An aspartate on a helix, with a second aspartate right beside it, marks the middle of our site, and the starting antibody meets its charge with arginine. The target is translation initiation factor IF-3 from Actinomycetes, possibly just one domain of it.

Target sequence: MEVAPKAKPPVCKIMDYGKYRYEQDQKARAARRNQQQTVVKEQKFRPKIDDHDYETKKGNVVRFLEKGSKVKVTIMFRGREQSRPELGLNMLARLADDVADVGTVQSKPKQDGRNMTMVLGPIRKGKK

Starting Fv: VH: QVQLQESGAEVMKPGASVKISCKATGYSIELYRMEWMKQRPGGGLEYIGEIFTLAGLIYYNEKFKGKATFTADTSSNTAYMQLSSLTSEDSAVYYCARGTLRSGYWGQGTTLTVSS VL: DIELTQSPATLSVTPGDSVSLSCRASQSVSNRLHWYQQKSHEPPRLLIKYASTLASGIPSRFSGSGSGTDFTLSINSVETEDFGMYFCGQNKSKPVTFGGGTKLEIK

Backbone model:
Amino acid sequence: MEVAPKAKPPVCKIMDYGKYRYEQDQKARAARRNQQQTVVKEQKFRPKIDDHDYETKKGNVVRFLEKGSKVKVTIMFRGREQSRPELGLNMLARLADDVADVGTVQSKPKQDGRNMTMVLGPIRKGKK
Amino acid sequence: QVQLQESGAEVMKPGASVKISCKATGYSIELYRMEWMKQRPGGGLEYIGEIFTLAGLIYYNEKFKGKATFTADTSSNTAYMQLSSLTSEDSAVYYCARGTLRSGYWGQGTTLTVSS
Amino acid sequence: DIELTQSPATLSVTPGDSVSLSCRASQSVSNRLHWYQQKSHEPPRLLIKYASTLASGIPSRFSGSGSGTDFTLSINSVETEDFGMYFCGQNKSKPVTFGGGTKLEIK
């Protein structure tokens, strides 16, 4: 167990102690950033959405992806619609195609009761 | 990078069958529709139909029912179109495409020539 | 089937001219009308999606307008690389259908 420098008199190694503390702070900040890597936003759609509403919600998905968020896309079935998964799958495929410049499918569409969910992730930009 | 690579040109005799392949790289063909088009020389584009493997859906344009058959192999990430009972009317360039009307990813085209 | 009628069949122009190409649908396709360019021995290239949205990598001299049944592709100041065939296509209703095309050629 390493003993943290505690109340050491600054007399002999102030610069060394200051550098040590700075480096520990940088490690702690990096650890926090790694734990907060991704924010997941949600965007909900109806399987029979009109074109205007689709464009509005697609716009939200694009904005979230451009900001680096993952997007949980949820199709909300109503009544007998949940026995027709093709309604949701077609909508999700349309969306995935339409946002392909900024996002990619990270989790396949999966139906759970009245909801069908797909996850889009942002496209990683090159670091240079 | 999304890329669709079609099989090479074919020269076939009337009455034969041919199978055109469309291998995808950069995405899973299971997750997106694959559409097929026909283009005769000097002519416009005709939509043959589509396959959506994840949904288990296949649609054939009525004009091509009985002529075209779509399959897909998700393990090789390759879609296929078989054309049967070939005639000279089947001589054309055939394209596969992912979400043709919205995404802009097309194969390079497969030229089919049917002649005696 | 929804028929798409493109006009004119041929446009002969000089580089620098501005042109408009027409596509008319036999019934409403809402905004689900898309425009393609095709050069010899190449697959079609998407120019405009959803009537008016410029596709990725397409120069801003291209624009689209219209909804329902009447659609227009405009090219502001035609460049030499713009000569070729232009198609409209609709995916509002299956089967997907395409127009017969407009040839843009040098005068």

Nobody has measured binding here; every structure and effect comes from computational prediction. Numbering is sequential along each chain. Binder residues carry VH or VL, and unprefixed residues, such as our aspartate D97, belong to the target. Each mutant is compared with the template, the best design so far.

We begin with VH G99R, in CDR-H3, where the glycine only grazes D97. Is this mutant predicted to improve on the template?

No, it is a step backward. The arginine still only grazes D97, while the salt bridges from VH R102 to D97 and VL R32 to D51 disappear. Perhaps its bulk disturbs a loop already well placed.

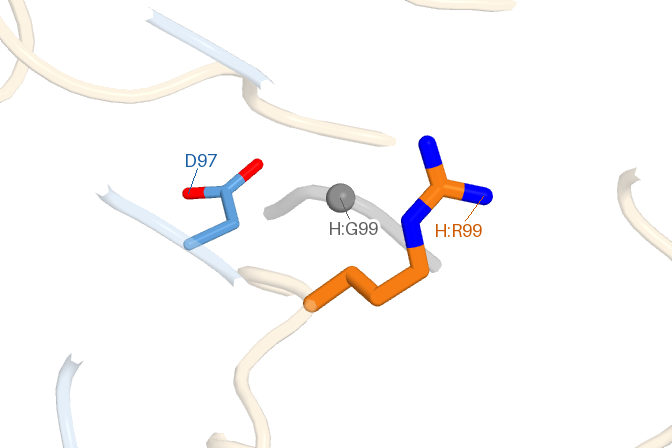
VH G99R beside D97, with the old side chain gray, the new one orange and the target's residues blue. Dashes in these pictures mark polar contacts in a single prediction; some don't hold up in repeat predictions, and the text doesn't count them.

Now take VH Y32F + VL N31R + VL R32H + VL K94L. VH Y32 rests against A96 and D97, VL N31 brushes E55, VL R32 bridges to D51 near the like-charged R94, and VL K94 makes no lasting contact. What would you expect for binding strength?

Probably nothing, says the prediction. The phenylalanine keeps the tyrosine's contacts, the histidine hydrogen-bonds to D51, and the other two stay clear. The VH R102 bridge to D97 and VL S30 bond to D51 go, so gains and losses may cancel.

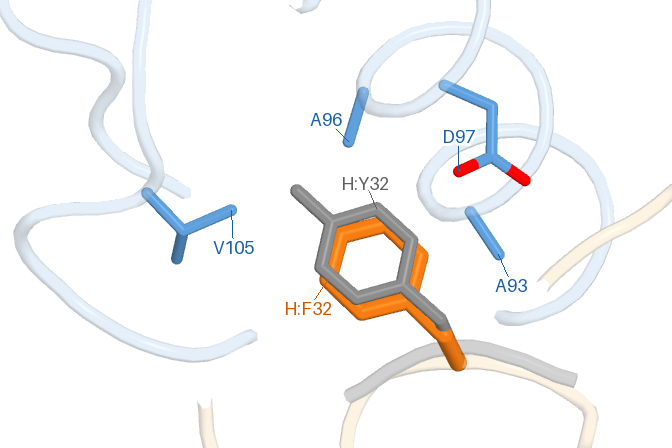
VH Y32F with A93, A96, D97 and V105.

VL S56N changes a CDR-L2 serine that just reaches the loop residue D101. Does it weaken or strengthen the modelled grip?

Neither. The asparagine lies against D101 and VH R33 picks up a hydrogen bond to N90, but these additions seem worth little.

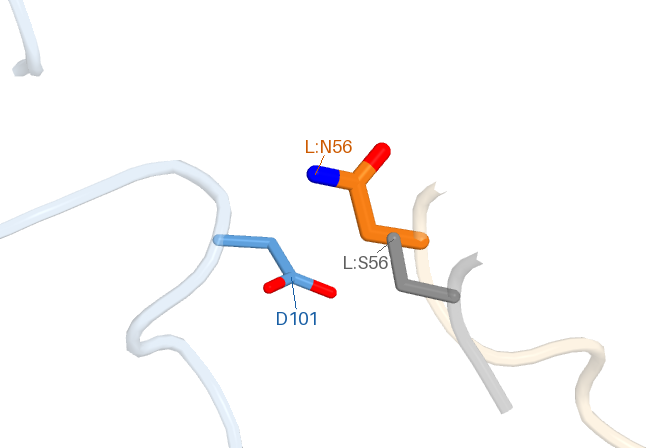
VL S56N next to D101.

Consider VH S28D + VH Y32F + VH S103T + VL K92R. VH S28 and VL K92 have no regular partners, VH Y32 lies on A96 and D97, and VH S103 skims D97. Is predicted binding left intact?

Yes, and it improves, so this becomes the template. VH D28 forms a salt bridge with K108, and VL R92 with D51. VH T103 settles against D97, VH F32 keeps the ring's contacts, and VH R33 bonds to N90. The new charge pairs at opposite edges of the site are a plausible cause, though we cannot credit any one mutation.

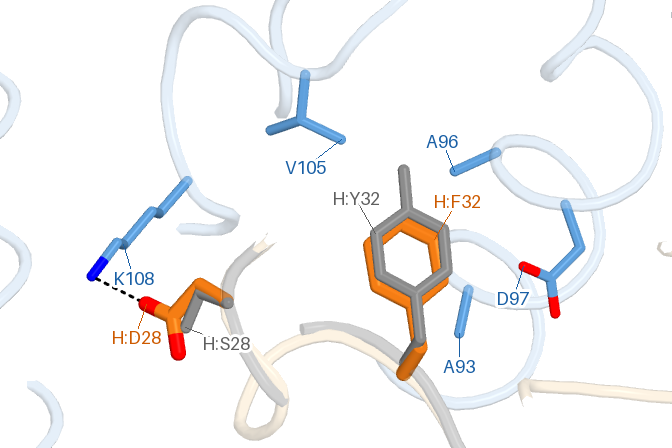
VH Y32F and VH S28D with A96, D97, V105 and K108, the old binder superimposed on the new pose.

Next comes VH E30R + VH L31E + VH F32W + VH R102E. In order, the old residues pair with K108, cover V105 and K108, lie on A96 and D97, and bridge to D98 alongside R94. Does the prediction put this above the template?

No, far below. No reliable binding position emerges, so there are no new contacts to read. Reversing two charges that faced opposite charges is a likely culprit.

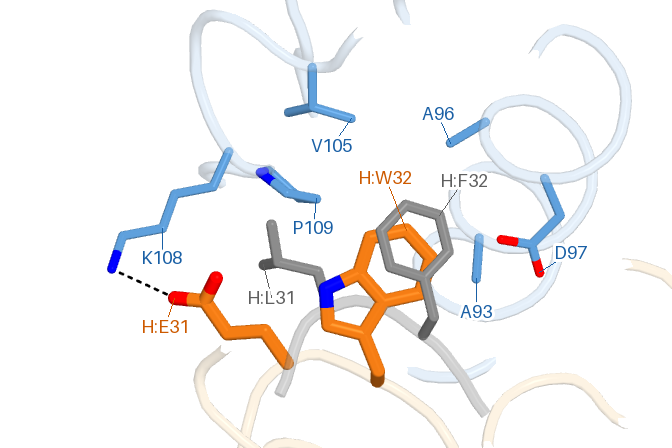
VH F32W and VH L31E with A96, D97, V105 and K108.

In VH R33F + VH F52L + VH L54W + VH G56P, we replace the hydrogen-bond partner of N90, a ring covering L89, N90 and A93, a leucine against L89 and P109, and a glycine touching nothing consistently. What should happen to binding?

It is predicted to weaken. VH F33 meets N90 and A93, and VH W54 keeps the leucine's partners, but VH L52 hardly reaches A93 and the proline stays free. The antibody moves, losing the VH D28 bridge to K108 and the VH A55 contact with L89. Reshaping CDR-H2 probably spoils its fit to the helix.

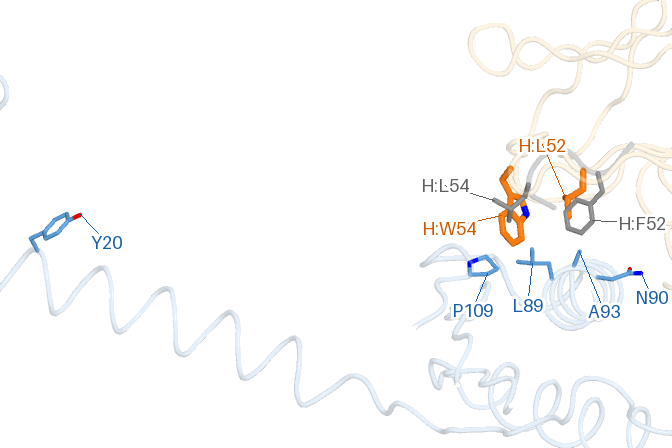
VH L54W and VH F52L with L89, N90, A93 and P109.

VH L31I alters the CDR-H1 leucine resting on V105 and K108. Is the computed grip tighter or looser?

It is essentially unchanged. Isoleucine touches the same residues, and VH F32 now reaches V105 too. Either aliphatic shape apparently serves.

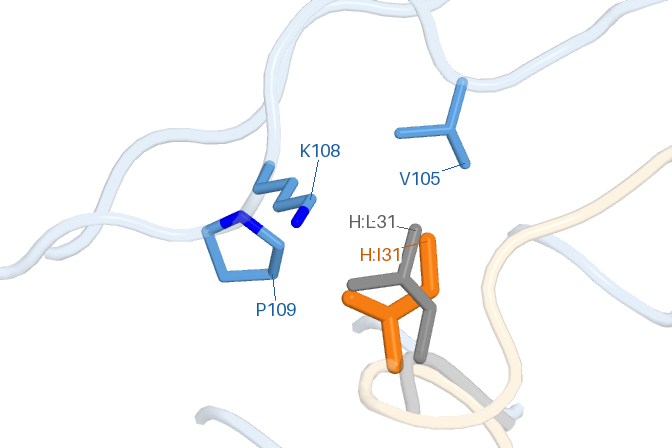
VH L31I with V105, K108 and P109.

Try VH D28F + VH R33Q + VH T100N + VL S56H. VH D28 pairs with K108, VH R33 bonds to N90, VH T100 has no lasting partner, and VL S56 grazes D101. Does binding come through intact in the model?

No, it is severely impaired. The glutamine keeps the N90 bond and the histidine leans on D101, while the phenylalanine and asparagine find no partner. The lost K108 bridge is the obvious suspect, but may not explain so large a fall.

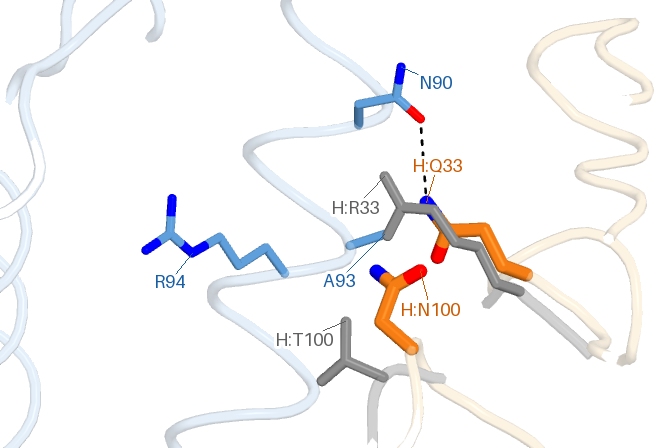
VH R33Q and VH T100N with N90, A93 and R94.

VL R92H replaces the CDR-L3 arginine that bridges to D51. Would you predict an improvement on the template?

It is a large step backward in the prediction. The histidine loses hold of the target, and VH F52 slips off N90. Shorter and mostly uncharged, histidine presumably lacks what is needed to pair with D51 from here.

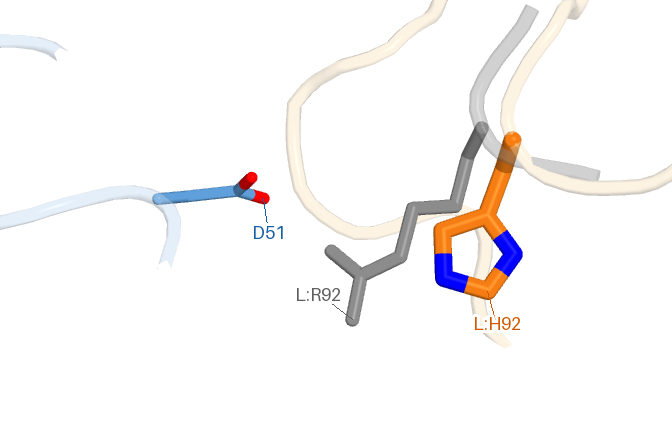
VL R92H and D51.

Now VH F32L + VH L54K + VH G56A + VH L57F. The template has VH F32 on A96 and D97, VH L54 on L89 and P109, VH G56 free, and VH L57 on E86. What do you expect of binding?

A sharp predicted weakening. The antibody sits differently: VH L32 only brushes A100, VH K54 moves to V105, VH F57 moves to A93, and the alanine remains free. The VH E30 bridge to K108 breaks. Losing the ring and putting charge on a hydrophobic patch could both contribute.

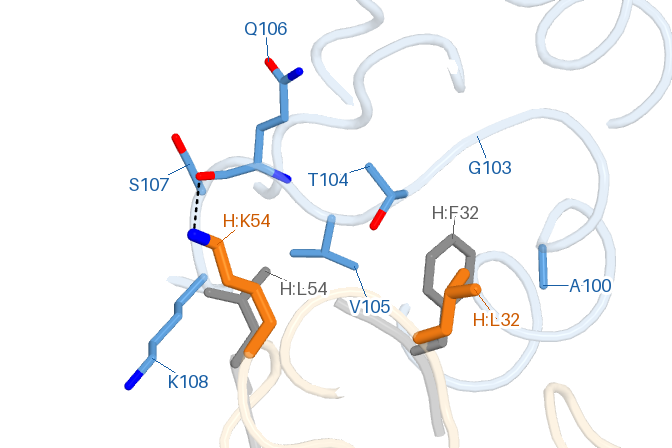
VH L54K and VH F32L with A100, V105 and K108, the old binder laid over the new pose.

VL R32H, by itself, changes the CDR-L1 arginine that bridges to D51 close to R94. Does the modelled grip weaken or strengthen?

It strengthens, and we carry this mutant forward. Histidine holds D51 by a hydrogen bond; VH F32 gains V105, and VH R33 loses its N90 bond. Relief of repulsion from R94 likely outweighs the lost bridge, with VL R92 still supplying charge to D51. The earlier mutant containing VL R32H had lysine there and other mutations, which may explain its tie.

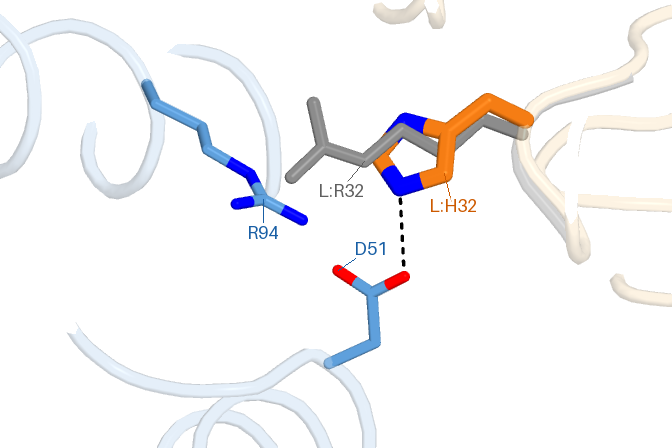
VL R32H with D51 and R94.

VL K49R changes a framework lysine that hydrogen-bonds to the backbone of D98. Is predicted binding preserved?

Yes, essentially untouched. The arginine sits loosely near D97, D98 and D101; VH R33 regains N90 and VH F32 leaves V105. Positive charge near these acids may matter more than the particular bond.

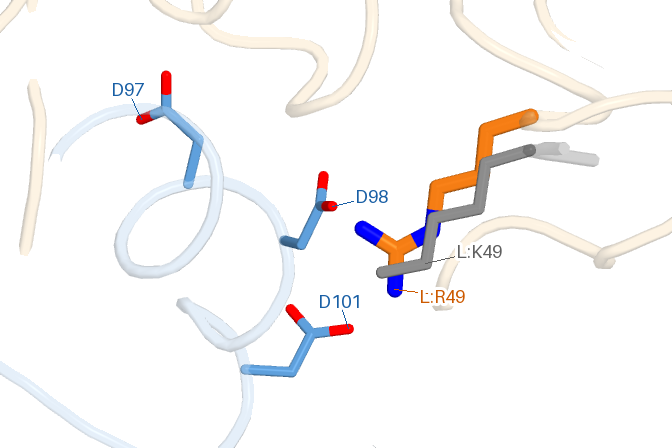
VL K49R with D97, D98 and D101.

With VL S30R, we replace a CDR-L1 serine that hydrogen-bonds to D51. Is this expected to beat the template?

No, they are roughly equal. The arginine bridges to D51, but VL R92 loses its own bridge, so one arginine seems simply to stand in for another.

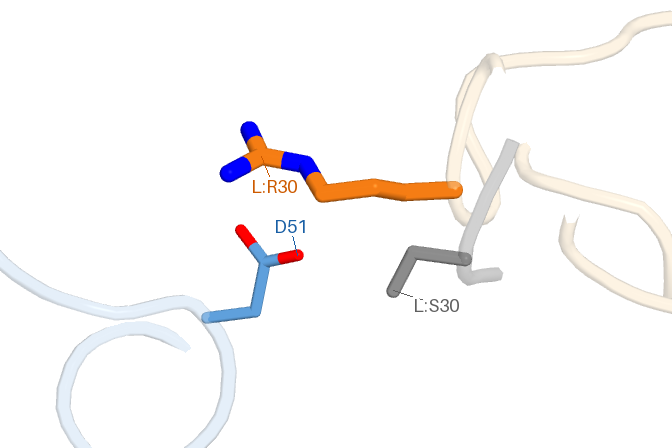
VL S30R and D51.

VL Y50K removes a CDR-L2 tyrosine that lies against D98 and hydrogen-bonds to both D98 and R94. What might that do to binding?

The prediction weakens it greatly. Despite the acids nearby, lysine finds no lasting partner, and small VH gains at N90 and D97 do not compensate. The ring probably positions a hydroxyl suited to both charges, whereas lysine could be repelled by R94.

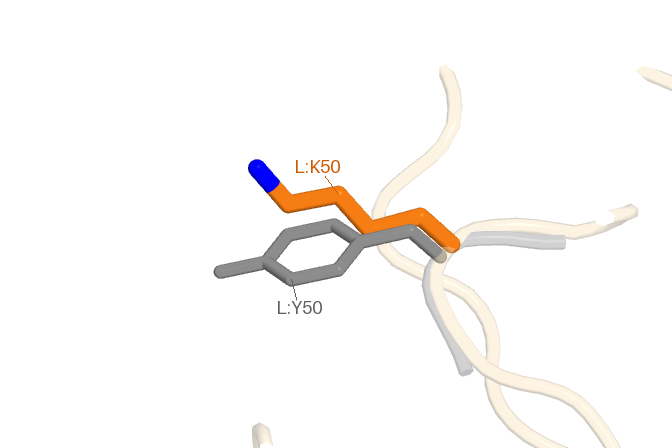
VL Y50K, with the old binder overlaid on the new pose and no target residue near enough to draw.

VH R33H changes a CDR-H1 arginine that, in this template, only grazes N90. Stronger or weaker, as modelled?

Stronger, and it becomes the template. Histidine both hydrogen-bonds to N90 and rests against it, and VH A55 gains contact with E86. The arginine's bond came and went between mutants; a compact polar ring may do both jobs more steadily.

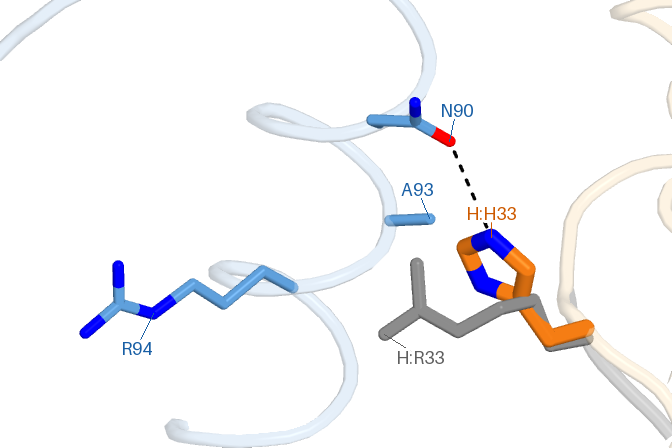
VH R33H with N90, A93 and R94.

Take VH F32Y + VH F52Y + VH A55K + VH G99R. VH F32 lies on A96 and D97, VH F52 on L89, N90 and A93, and VH A55 on E86 and L89, while VH G99 skims D97. Does predicted binding hold up?

No, it suffers badly. VH Y32 keeps its contacts, but VH Y52 leaves the helix and merely brushes P109. The lysine retains only L89, and the arginine still just skims D97. VH T103 and VL Y50 no longer rest against D97 and D98. VH G99R already hurt alone, and crowding in CDR-H2 may add to it.

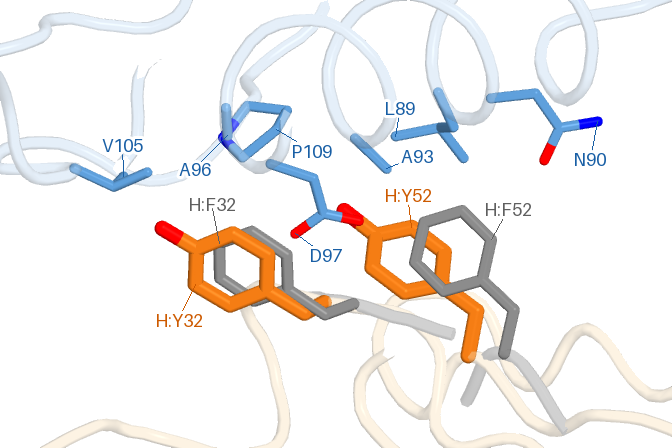
VH F32Y and VH F52Y with L89, N90, A93, A96 and D97.

VH A55M enlarges the CDR-H2 alanine tucked against E86 and L89. Is it predicted to improve on the template?

No, it falls far behind. Methionine reaches L92, A93 and P109, and the antibody is displaced. Fresh contacts form at A93, A100 and V105, but VH D28 and VH L31 lose K108, and VH F32 loses A96. The original fit apparently has room only for something small.

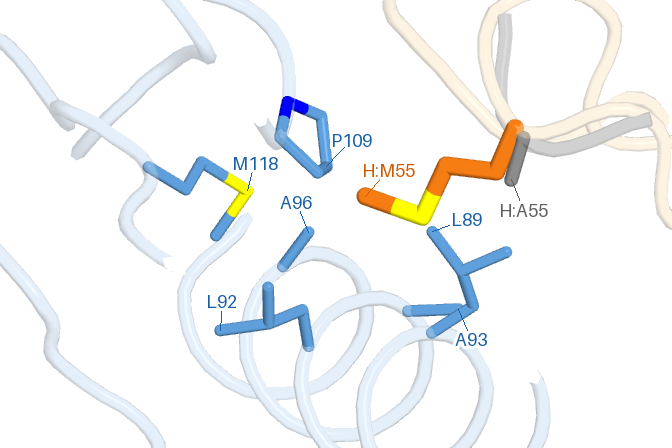
VH A55M with L89, L92, A93 and P109, the old binder superimposed on the new pose.

The best design overall therefore carries VH S28D + VH Y32F + VH R33H + VH S103T + VL R32H + VL K92R. It is predicted to bind far better than the start, with a confidently modelled interface.

Final Fv: VH: QVQLQESGAEVMKPGASVKISCKATGYDIELFHMEWMKQRPGGGLEYIGEIFTLAGLIYYNEKFKGKATFTADTSSNTAYMQLSSLTSEDSAVYYCARGTLRTGYWGQGTTLTVSS VL: DIELTQSPATLSVTPGDSVSLSCRASQSVSNHLHWYQQKSHEPPRLLIKYASTLASGIPSRFSGSGSGTDFTLSINSVETEDFGMYFCGQNRSKPVTFGGGTKLEIK

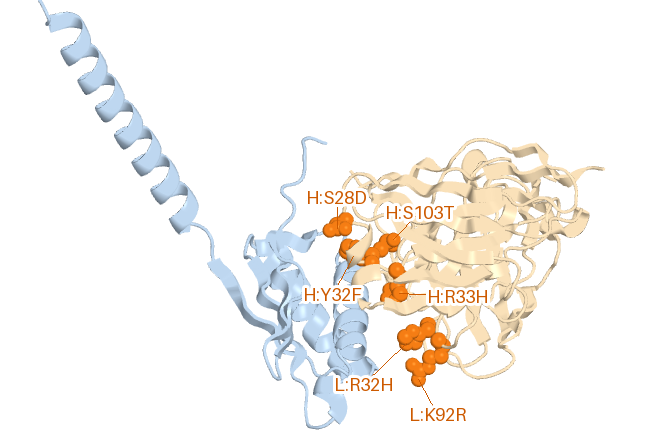
The final complex, with the target pale blue, the binder pale orange and side chains that differ from the start as orange spheres.

So what does this target want? The predictions favor complementary charges across the site: VH D28 and VH E30 for K108, VH R98 and VH R102 for the D97 and D98 pair, and VL R92 for D51. They favor histidine at VL 32, bonding to D51 without repelling R94, and at VH 33, against N90. VL Y50 should stay between R94 and D98.

For the helix face and its surroundings, they favor rings at VH 32 and VH 52, leucines at VH 54 and VH 57, leucine or isoleucine at VH 31, and threonine at VH 103, though several of these were changed only in groups. They disfavor reversed charges, bulk at VH A55 and arginine at VH G99, and offer no reward for another arginine aimed at D51.